Q: What surface does this nanobody cover on its target, an S-adenosyl-L-methionine hydrolase from an unclassified Caudoviricetes phage?

The target is: MQRHLIYCGLDSQAMDNDQADQLVRDLAIKHFPNGHTIHEATGRWAGAFGACDELTLIVEVWEVNGFNKPTIGRFALDYKDQAQQEAVVILTVPCESVVI

The starting binder is: QVQLQESGGGSVQAGGSLTLSCAASGYTRSIREMGWFRQAPGKENEGVAAIQTRKGITTYADSVKGRFTISRDNAKDTVYLRMNSLKPEDTAIYYCASINKEAVPSPAHFYWGQGTQVTVSS

A: It covers strands and adjoining loops that offer acidic side chains (Asp11, Glu54, Glu86), a largely nonpolar stretch from Trp45 to Phe49, and a patch formed by Tyr7 and Val89. All structures and binding outcomes here are computed, not measured. Numbering is sequential along each chain, and mutations are made in the template, meaning the best binder so far.

Q: Is Lys55→Ser + Ala103→Met bad news for binding?

A: Yes, the prediction is very bad news. In the template, Lys55 forms a salt bridge with target Asp11 and a hydrogen bond with target Asn17, while Ala103 rests on target Val89. The new design cannot be placed reliably, so lost charge pairing and crowding by methionine are only possible explanations.

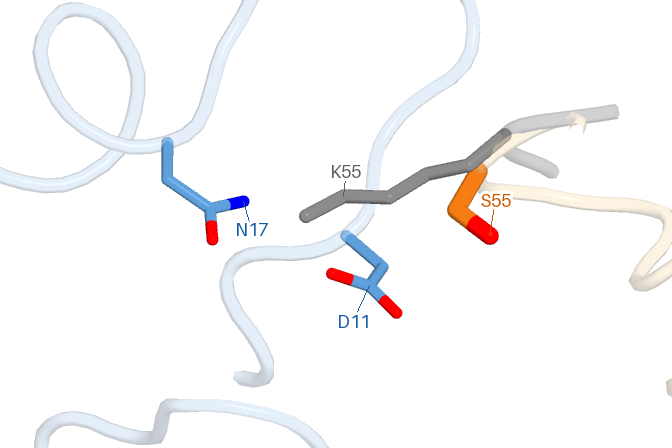
Lys55→Ser beside target Asp11 and Asn17, with the old side chain gray, the new one orange and target residues blue. Throughout, dashed lines are the polar contacts of just the one model drawn; the text follows the consensus of the predictions, so the two can differ.

Q: Rate Ile99→Tyr + Phe110→Tyr as positive, negative or null for affinity.

A: Strongly negative, by prediction. These CDR3 positions face small target residues: Ile99 lies against Gly47 and Ala48, and Phe110 grazes Ala46. A tyrosine ring may be too bulky at position 99, but no dependable bound structure emerges to show it.

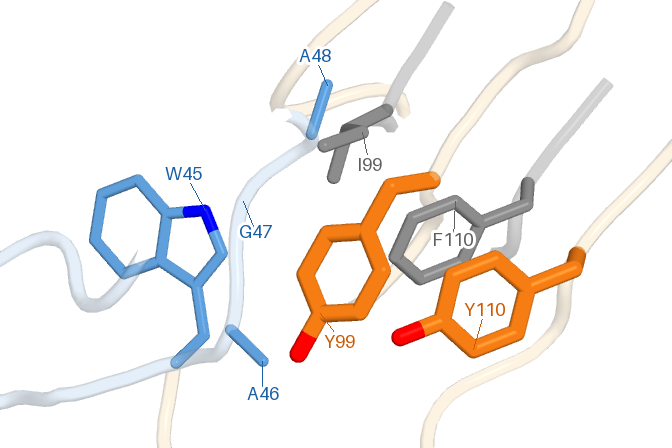
Ile99→Tyr + Phe110→Tyr with target Trp45, Ala46, Gly47 and Ala48.

Q: What is Arg29→Lys + Thr59→Val likely to do to binding?

A: Little or nothing is predicted, so the template stays. Lys29 only brushes target Glu86, where arginine sits more closely. Val59 covers target Phe49 as the similarly shaped threonine does, suggesting that the hydroxyl is dispensable.

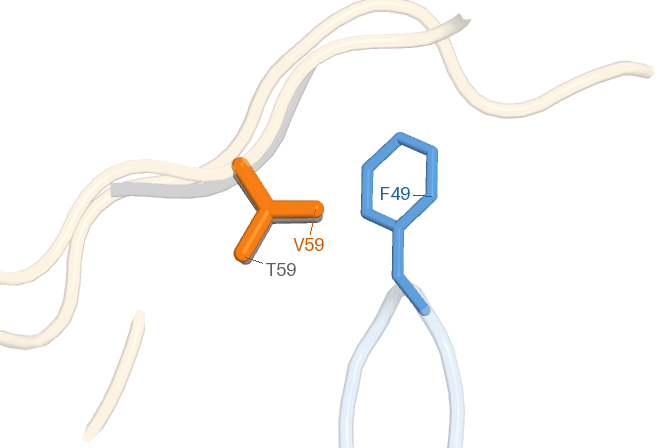
Thr59→Val next to target Phe49.

Q: Is Tyr27→His + Thr53→Val + Arg54→Lys better, worse or the same as the template?

A: Better in the prediction, and it becomes the template. Lys54 keeps arginine's links to target Asp11, Gln85 and Glu86, gives up the salt bridge to target Glu54, and adds packing against target Gln13. Binder position 53 loses its backbone hydrogen bond to that glutamine, and position 27 has no stable contact before or after. These contacts do not readily explain the gain.

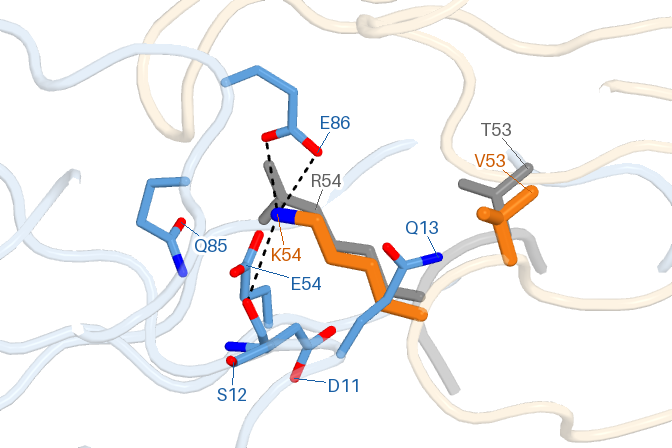
Arg54→Lys + Thr53→Val among target Asp11, Gln13, Glu54, Gln85 and Glu86.

Q: Should Glu33→Asn + Lys54→Arg + Ala103→Val bind worse than this template?

A: Yes, it is predicted to bind far worse, with no trustworthy placement. The starting binder accommodates Arg54, so suspicion falls on the other mutations. Asparagine may be too short to keep Glu33's hydrogen bond to the backbone of target Ala48, and branched Val103 may crowd target Val89.

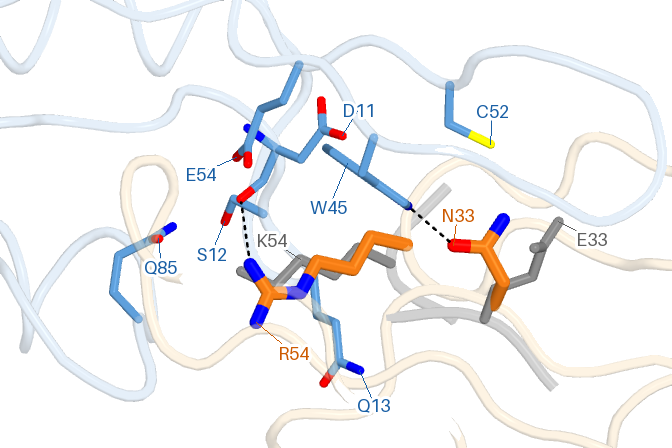
Lys54→Arg + Glu33→Asn with target Asp11, Gln13, Trp45, Cys52 and Gln85.

Q: Does Arg29→Leu + Gln52→Arg + Phe110→Trp spell bad news for binding?

A: No, the prediction is neither good nor bad, and the design is not kept. Arg52 gains a salt bridge to target Asp11 and contacts with target Trp45, Cys52 and Asp53. Trp110 settles on target Gly47 and Ala48, while Leu29 hardly reaches target Glu86. However, binder Arg32 loses its salt bridge to target Glu54, which may offset the gains.

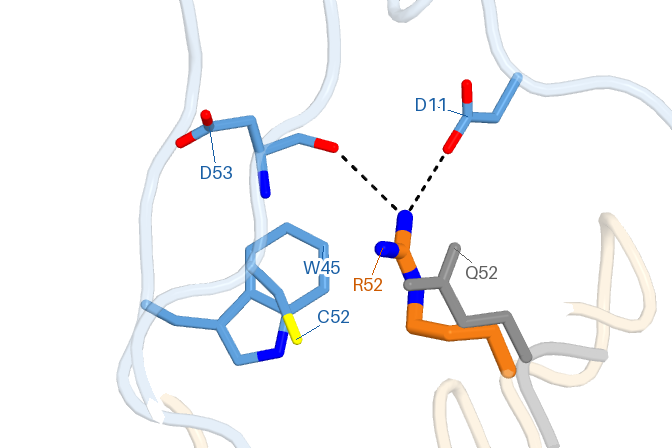
Gln52→Arg amid target Asp11, Trp45, Cys52 and Asp53.

Q: How does Arg29→Thr + Thr59→Gly rate for affinity: positive, negative or null?

A: Null is the prediction, leaving the template unchanged. Binder position 29 stays at the fringe of target Glu86. Gly59 gives up most of the contact with target Phe49, so that packing appears to contribute little.

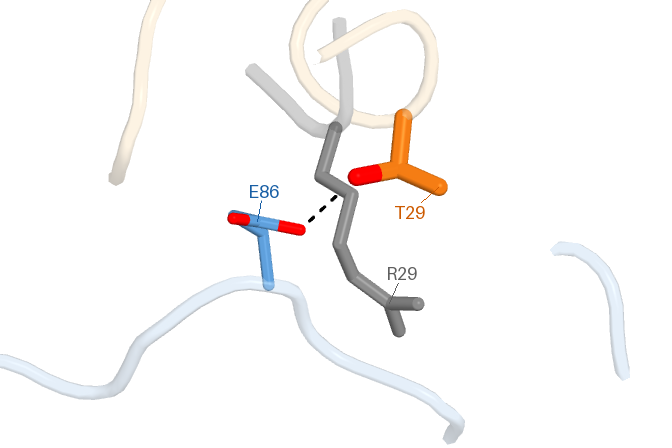
Arg29→Thr near target Glu86.

Q: What is the likely effect of Arg32→Tyr + Lys55→Glu?

A: It is expected to diminish binding greatly. The template's Arg32 pairs with target Glu54 and Glu86, and its Lys55 with target Asp11. Removing one positive charge and reversing another plausibly suits this acidic surface poorly, though the new complex is too uncertain to inspect.

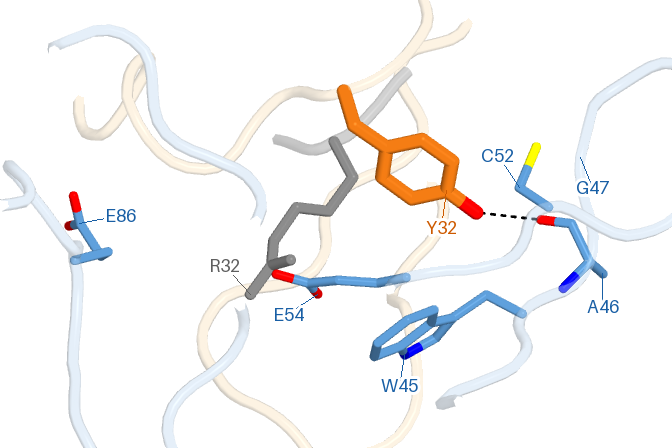
Arg32→Tyr with target Trp45, Cys52, Glu54 and Glu86.

Q: Does Ala50→Leu + Pro105→Tyr come out better, worse or the same?

A: Much worse, as computed, with no convincing bound arrangement. In the template, Ala50 fits against target Phe49, and Pro105 against target Tyr7 and Val89. Both replacements are larger, and either could overfill a snug contact.

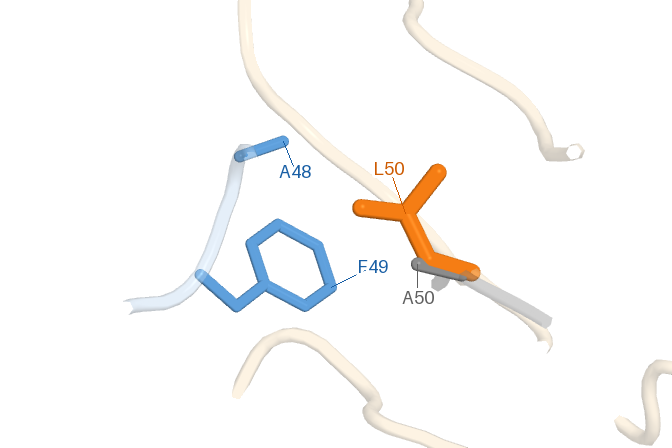
Ala50→Leu beside target Ala48 and Phe49.

Q: Should the Glu102→Lys + Phe110→Trp design bind worse than the template?

A: No, it is predicted to bind better, and both mutations carry forward. The larger Trp110 turns a glancing contact with target Gly47 into packing. Lys102 only skims target Glu86 and Ala87, as glutamate does, but may relieve repulsion near that acid. Neither earns sole credit, and some contacts lapse, including binder Ala103's with target Val89.

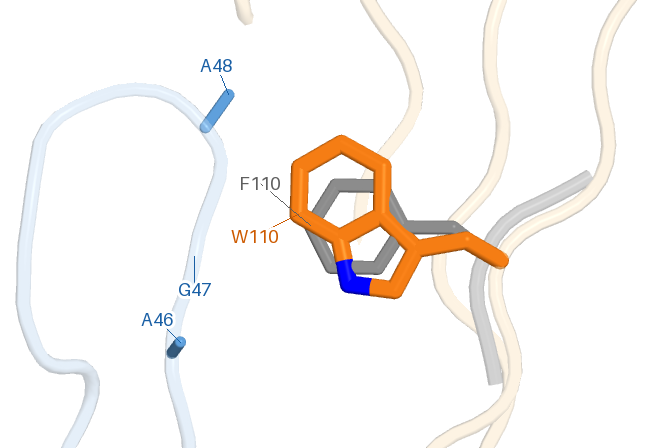
Phe110→Trp alongside target Ala46, Gly47 and Ala48.

Q: Is Ser30→Gly + Glu33→Val bad news for the binder?

A: Yes, predicted binding falls sharply. Val33's side chain cannot hydrogen-bond to the backbone of target Ala48 and merely grazes target Cys52. Binder Lys54 and Lys55 also lose their polar links to target Asp11. Position 30 remains marginal, making the loss of Glu33 the likelier cause, although glycine could also loosen CDR1.

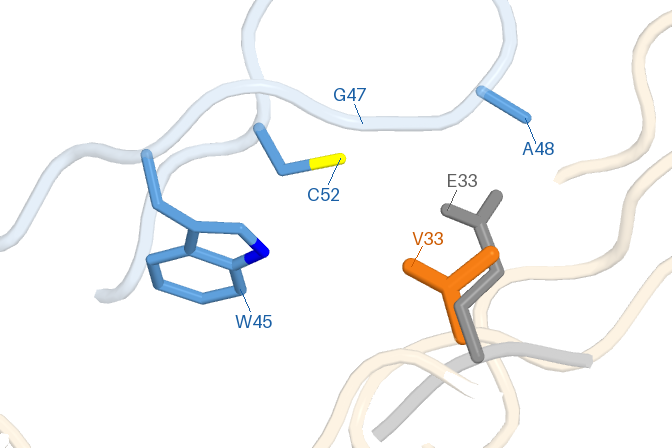
Glu33→Val with target Trp45, Gly47, Ala48 and Cys52.

Q: Rate Lys54→Gln + Lys55→His + Pro105→Val for affinity: positive, negative or null?

A: Null, as modelled, so the template stands. The lysines' salt bridges to target Glu86 and Asp11 go, but Gln54 hydrogen-bonds to the target backbone at Ser12 and Met15, and binder His27 engages target Glu86, perhaps compensating. Compact Val105 preserves the packing against target Tyr7 and Val89. Neither lysine appears indispensable.

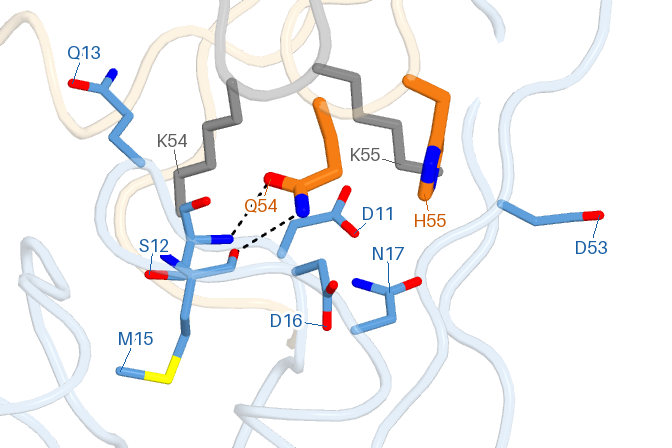
Lys54→Gln + Lys55→His near target Asp11, Ser12, Met15 and Asn17.

Q: What is Arg29→Leu + Lys54→Asn likely to do?

A: It is predicted to enhance binding, and this design becomes the template. Leu29 lies along target Gln84, Gln85 and Glu86, while Asn54 rests on target Asp11 and Ser12. Target Glu86 loses its lysine partner but gains packing from binder His27 and Ser30. Since Leu29 makes little contact in the earlier design with Lys54, the shorter asparagine may let CDR1 settle closer.

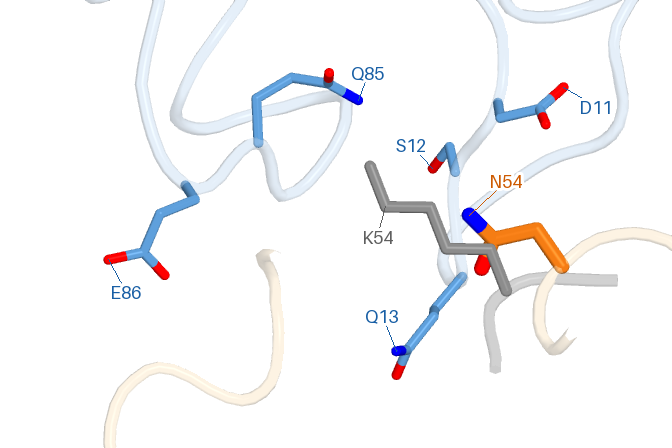
Lys54→Asn with target Asp11, Ser12, Gln13, Gln85 and Glu86.

Q: Is Arg32→Trp + Asn54→Trp better, worse or the same for binding?

A: Far worse, according to the prediction. Trp32 contacts target Asp11, Trp45 and Cys52 but forfeits the salt bridge to target Glu54. Trp54 sits on target Ser12 and Gln13, away from Asp11. Binder His27 and Leu29 lose packing on the target's Gln84 to Glu86 loop, suggesting that the bulky rings displace CDR1.

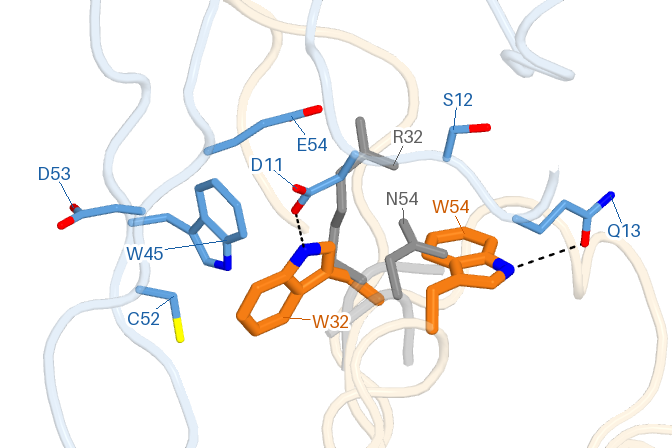
Arg32→Trp + Asn54→Trp among target Asp11, Ser12, Gln13, Trp45, Cys52 and Glu54.

Q: Should Leu29→Arg + Asn54→Ser bind worse than the template?

A: No, predicted binding is about the same, and the template is retained. Arg29 hydrogen-bonds to target Gln84 and stays against Glu86, but its closeness to positively charged target Lys80 may cancel any benefit. Ser54, also small and polar, keeps contact with target Asp11 and hydrogen-bonds to the backbone of target Ser12.

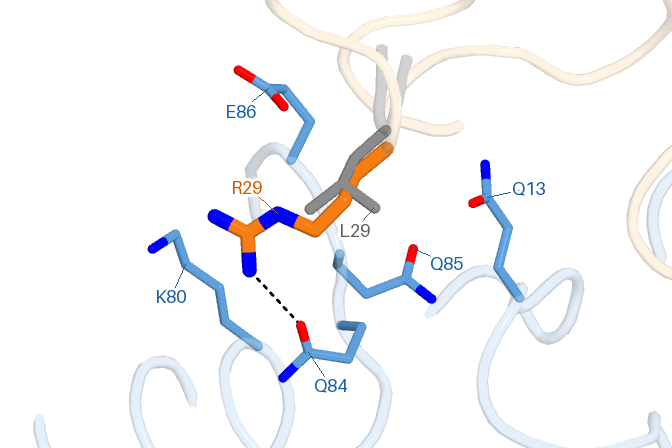
Leu29→Arg beside target Lys80, Gln84, Gln85 and Glu86.

Q: Would Glu33→Ser + Pro105→Gln be bad news for binding?

A: Yes, a large loss is predicted. Ser33 makes no lasting contact, apparently too short to reach the backbone of target Ala48. Polar Gln105 keeps target Tyr7 but leaves the nonpolar Val89. Binder Lys55 also loses its salt bridge to target Asp11, and either mutation could be responsible.

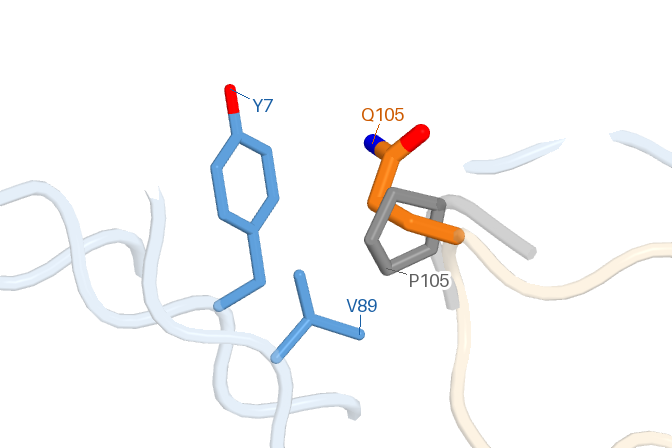
Pro105→Gln with target Tyr7 and Val89.

Q: Is Thr28→Leu + Lys101→Gly positive, negative or null for affinity?

A: The computed effect is strongly negative. Glycine removes the long side chain that lies against target Trp45 and may make CDR3 floppier. Leu28 loses only a faint contact with target Gln13, but its binder neighbours His27 and Leu29 lose packing too, so the blame cannot be assigned to Gly101 alone.

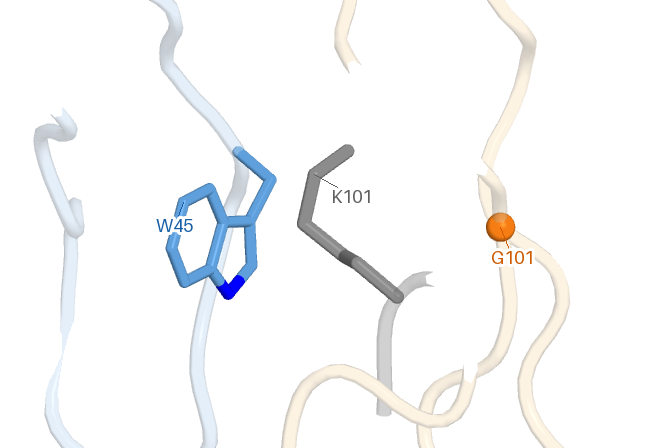
Lys101→Gly next to target Trp45.

Q: What is Glu33→Phe + Asn54→Glu likely to do to binding?

A: It is predicted to diminish it severely, leaving no reliable placement. Phenylalanine cannot supply Glu33's hydrogen bond to target Ala48, and the new glutamate would bring negative charge close to target Asp11. Either could account for the drop.

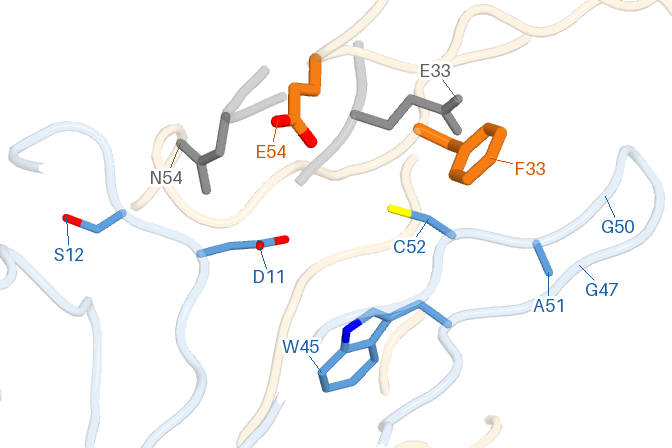
Glu33→Phe + Asn54→Glu with target Asp11, Ser12, Trp45, Gly47 and Cys52.

Q: Which design is best overall?

A: The one carrying Tyr27→His + Arg29→Leu + Thr53→Val + Arg54→Asn + Glu102→Lys + Phe110→Trp. It is predicted to bind far better than the starting binder, and its interface is modelled with confidence.

Its sequence is: QVQLQESGGGSVQAGGSLTLSCAASGHTLSIREMGWFRQAPGKENEGVAAIQVNKGITTYADSVKGRFTISRDNAKDTVYLRMNSLKPEDTAIYYCASINKKAVPSPAHWYWGQGTQVTVSS

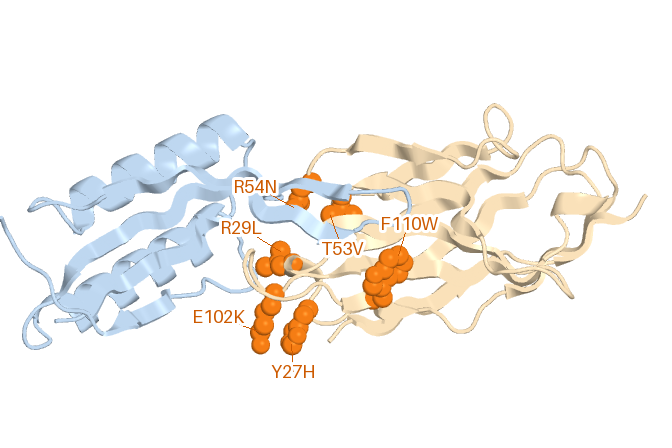
The whole final complex, with the target pale blue, the binder pale orange and side chains that differ from the start as orange spheres.

Q: What does this target want from a binder?

A: Mutations always come in groups here, so preferences at single positions are inferences. Most consistently, the predictions favor binder Glu33 reaching the backbone of target Ala48: every design replacing it fares far worse. They also favor positive charge facing the target's acids, with Arg32 against target Glu54 and Lys55 against target Asp11, although His55 is tolerated in one combination.

At binder position 54 they favor a modest polar residue such as asparagine or serine, with His27, Leu29 and Ser30 lying along the target loop around Glu86. In CDR3 they favor long Lys101 on target Trp45, Lys102 together with a broad Trp110 over target Gly47 and Ala48, and compact residues near target Val89, namely alanine at 103 and proline or valine at 105. Binder positions 29 and 59 accept varied side chains.

The predictions disfavor designs with acids at binder positions 54 or 55, aromatic rings at 32, 54, 99 or 105, extra bulk at 50 or 103, glutamine at 105, or glycine at 101.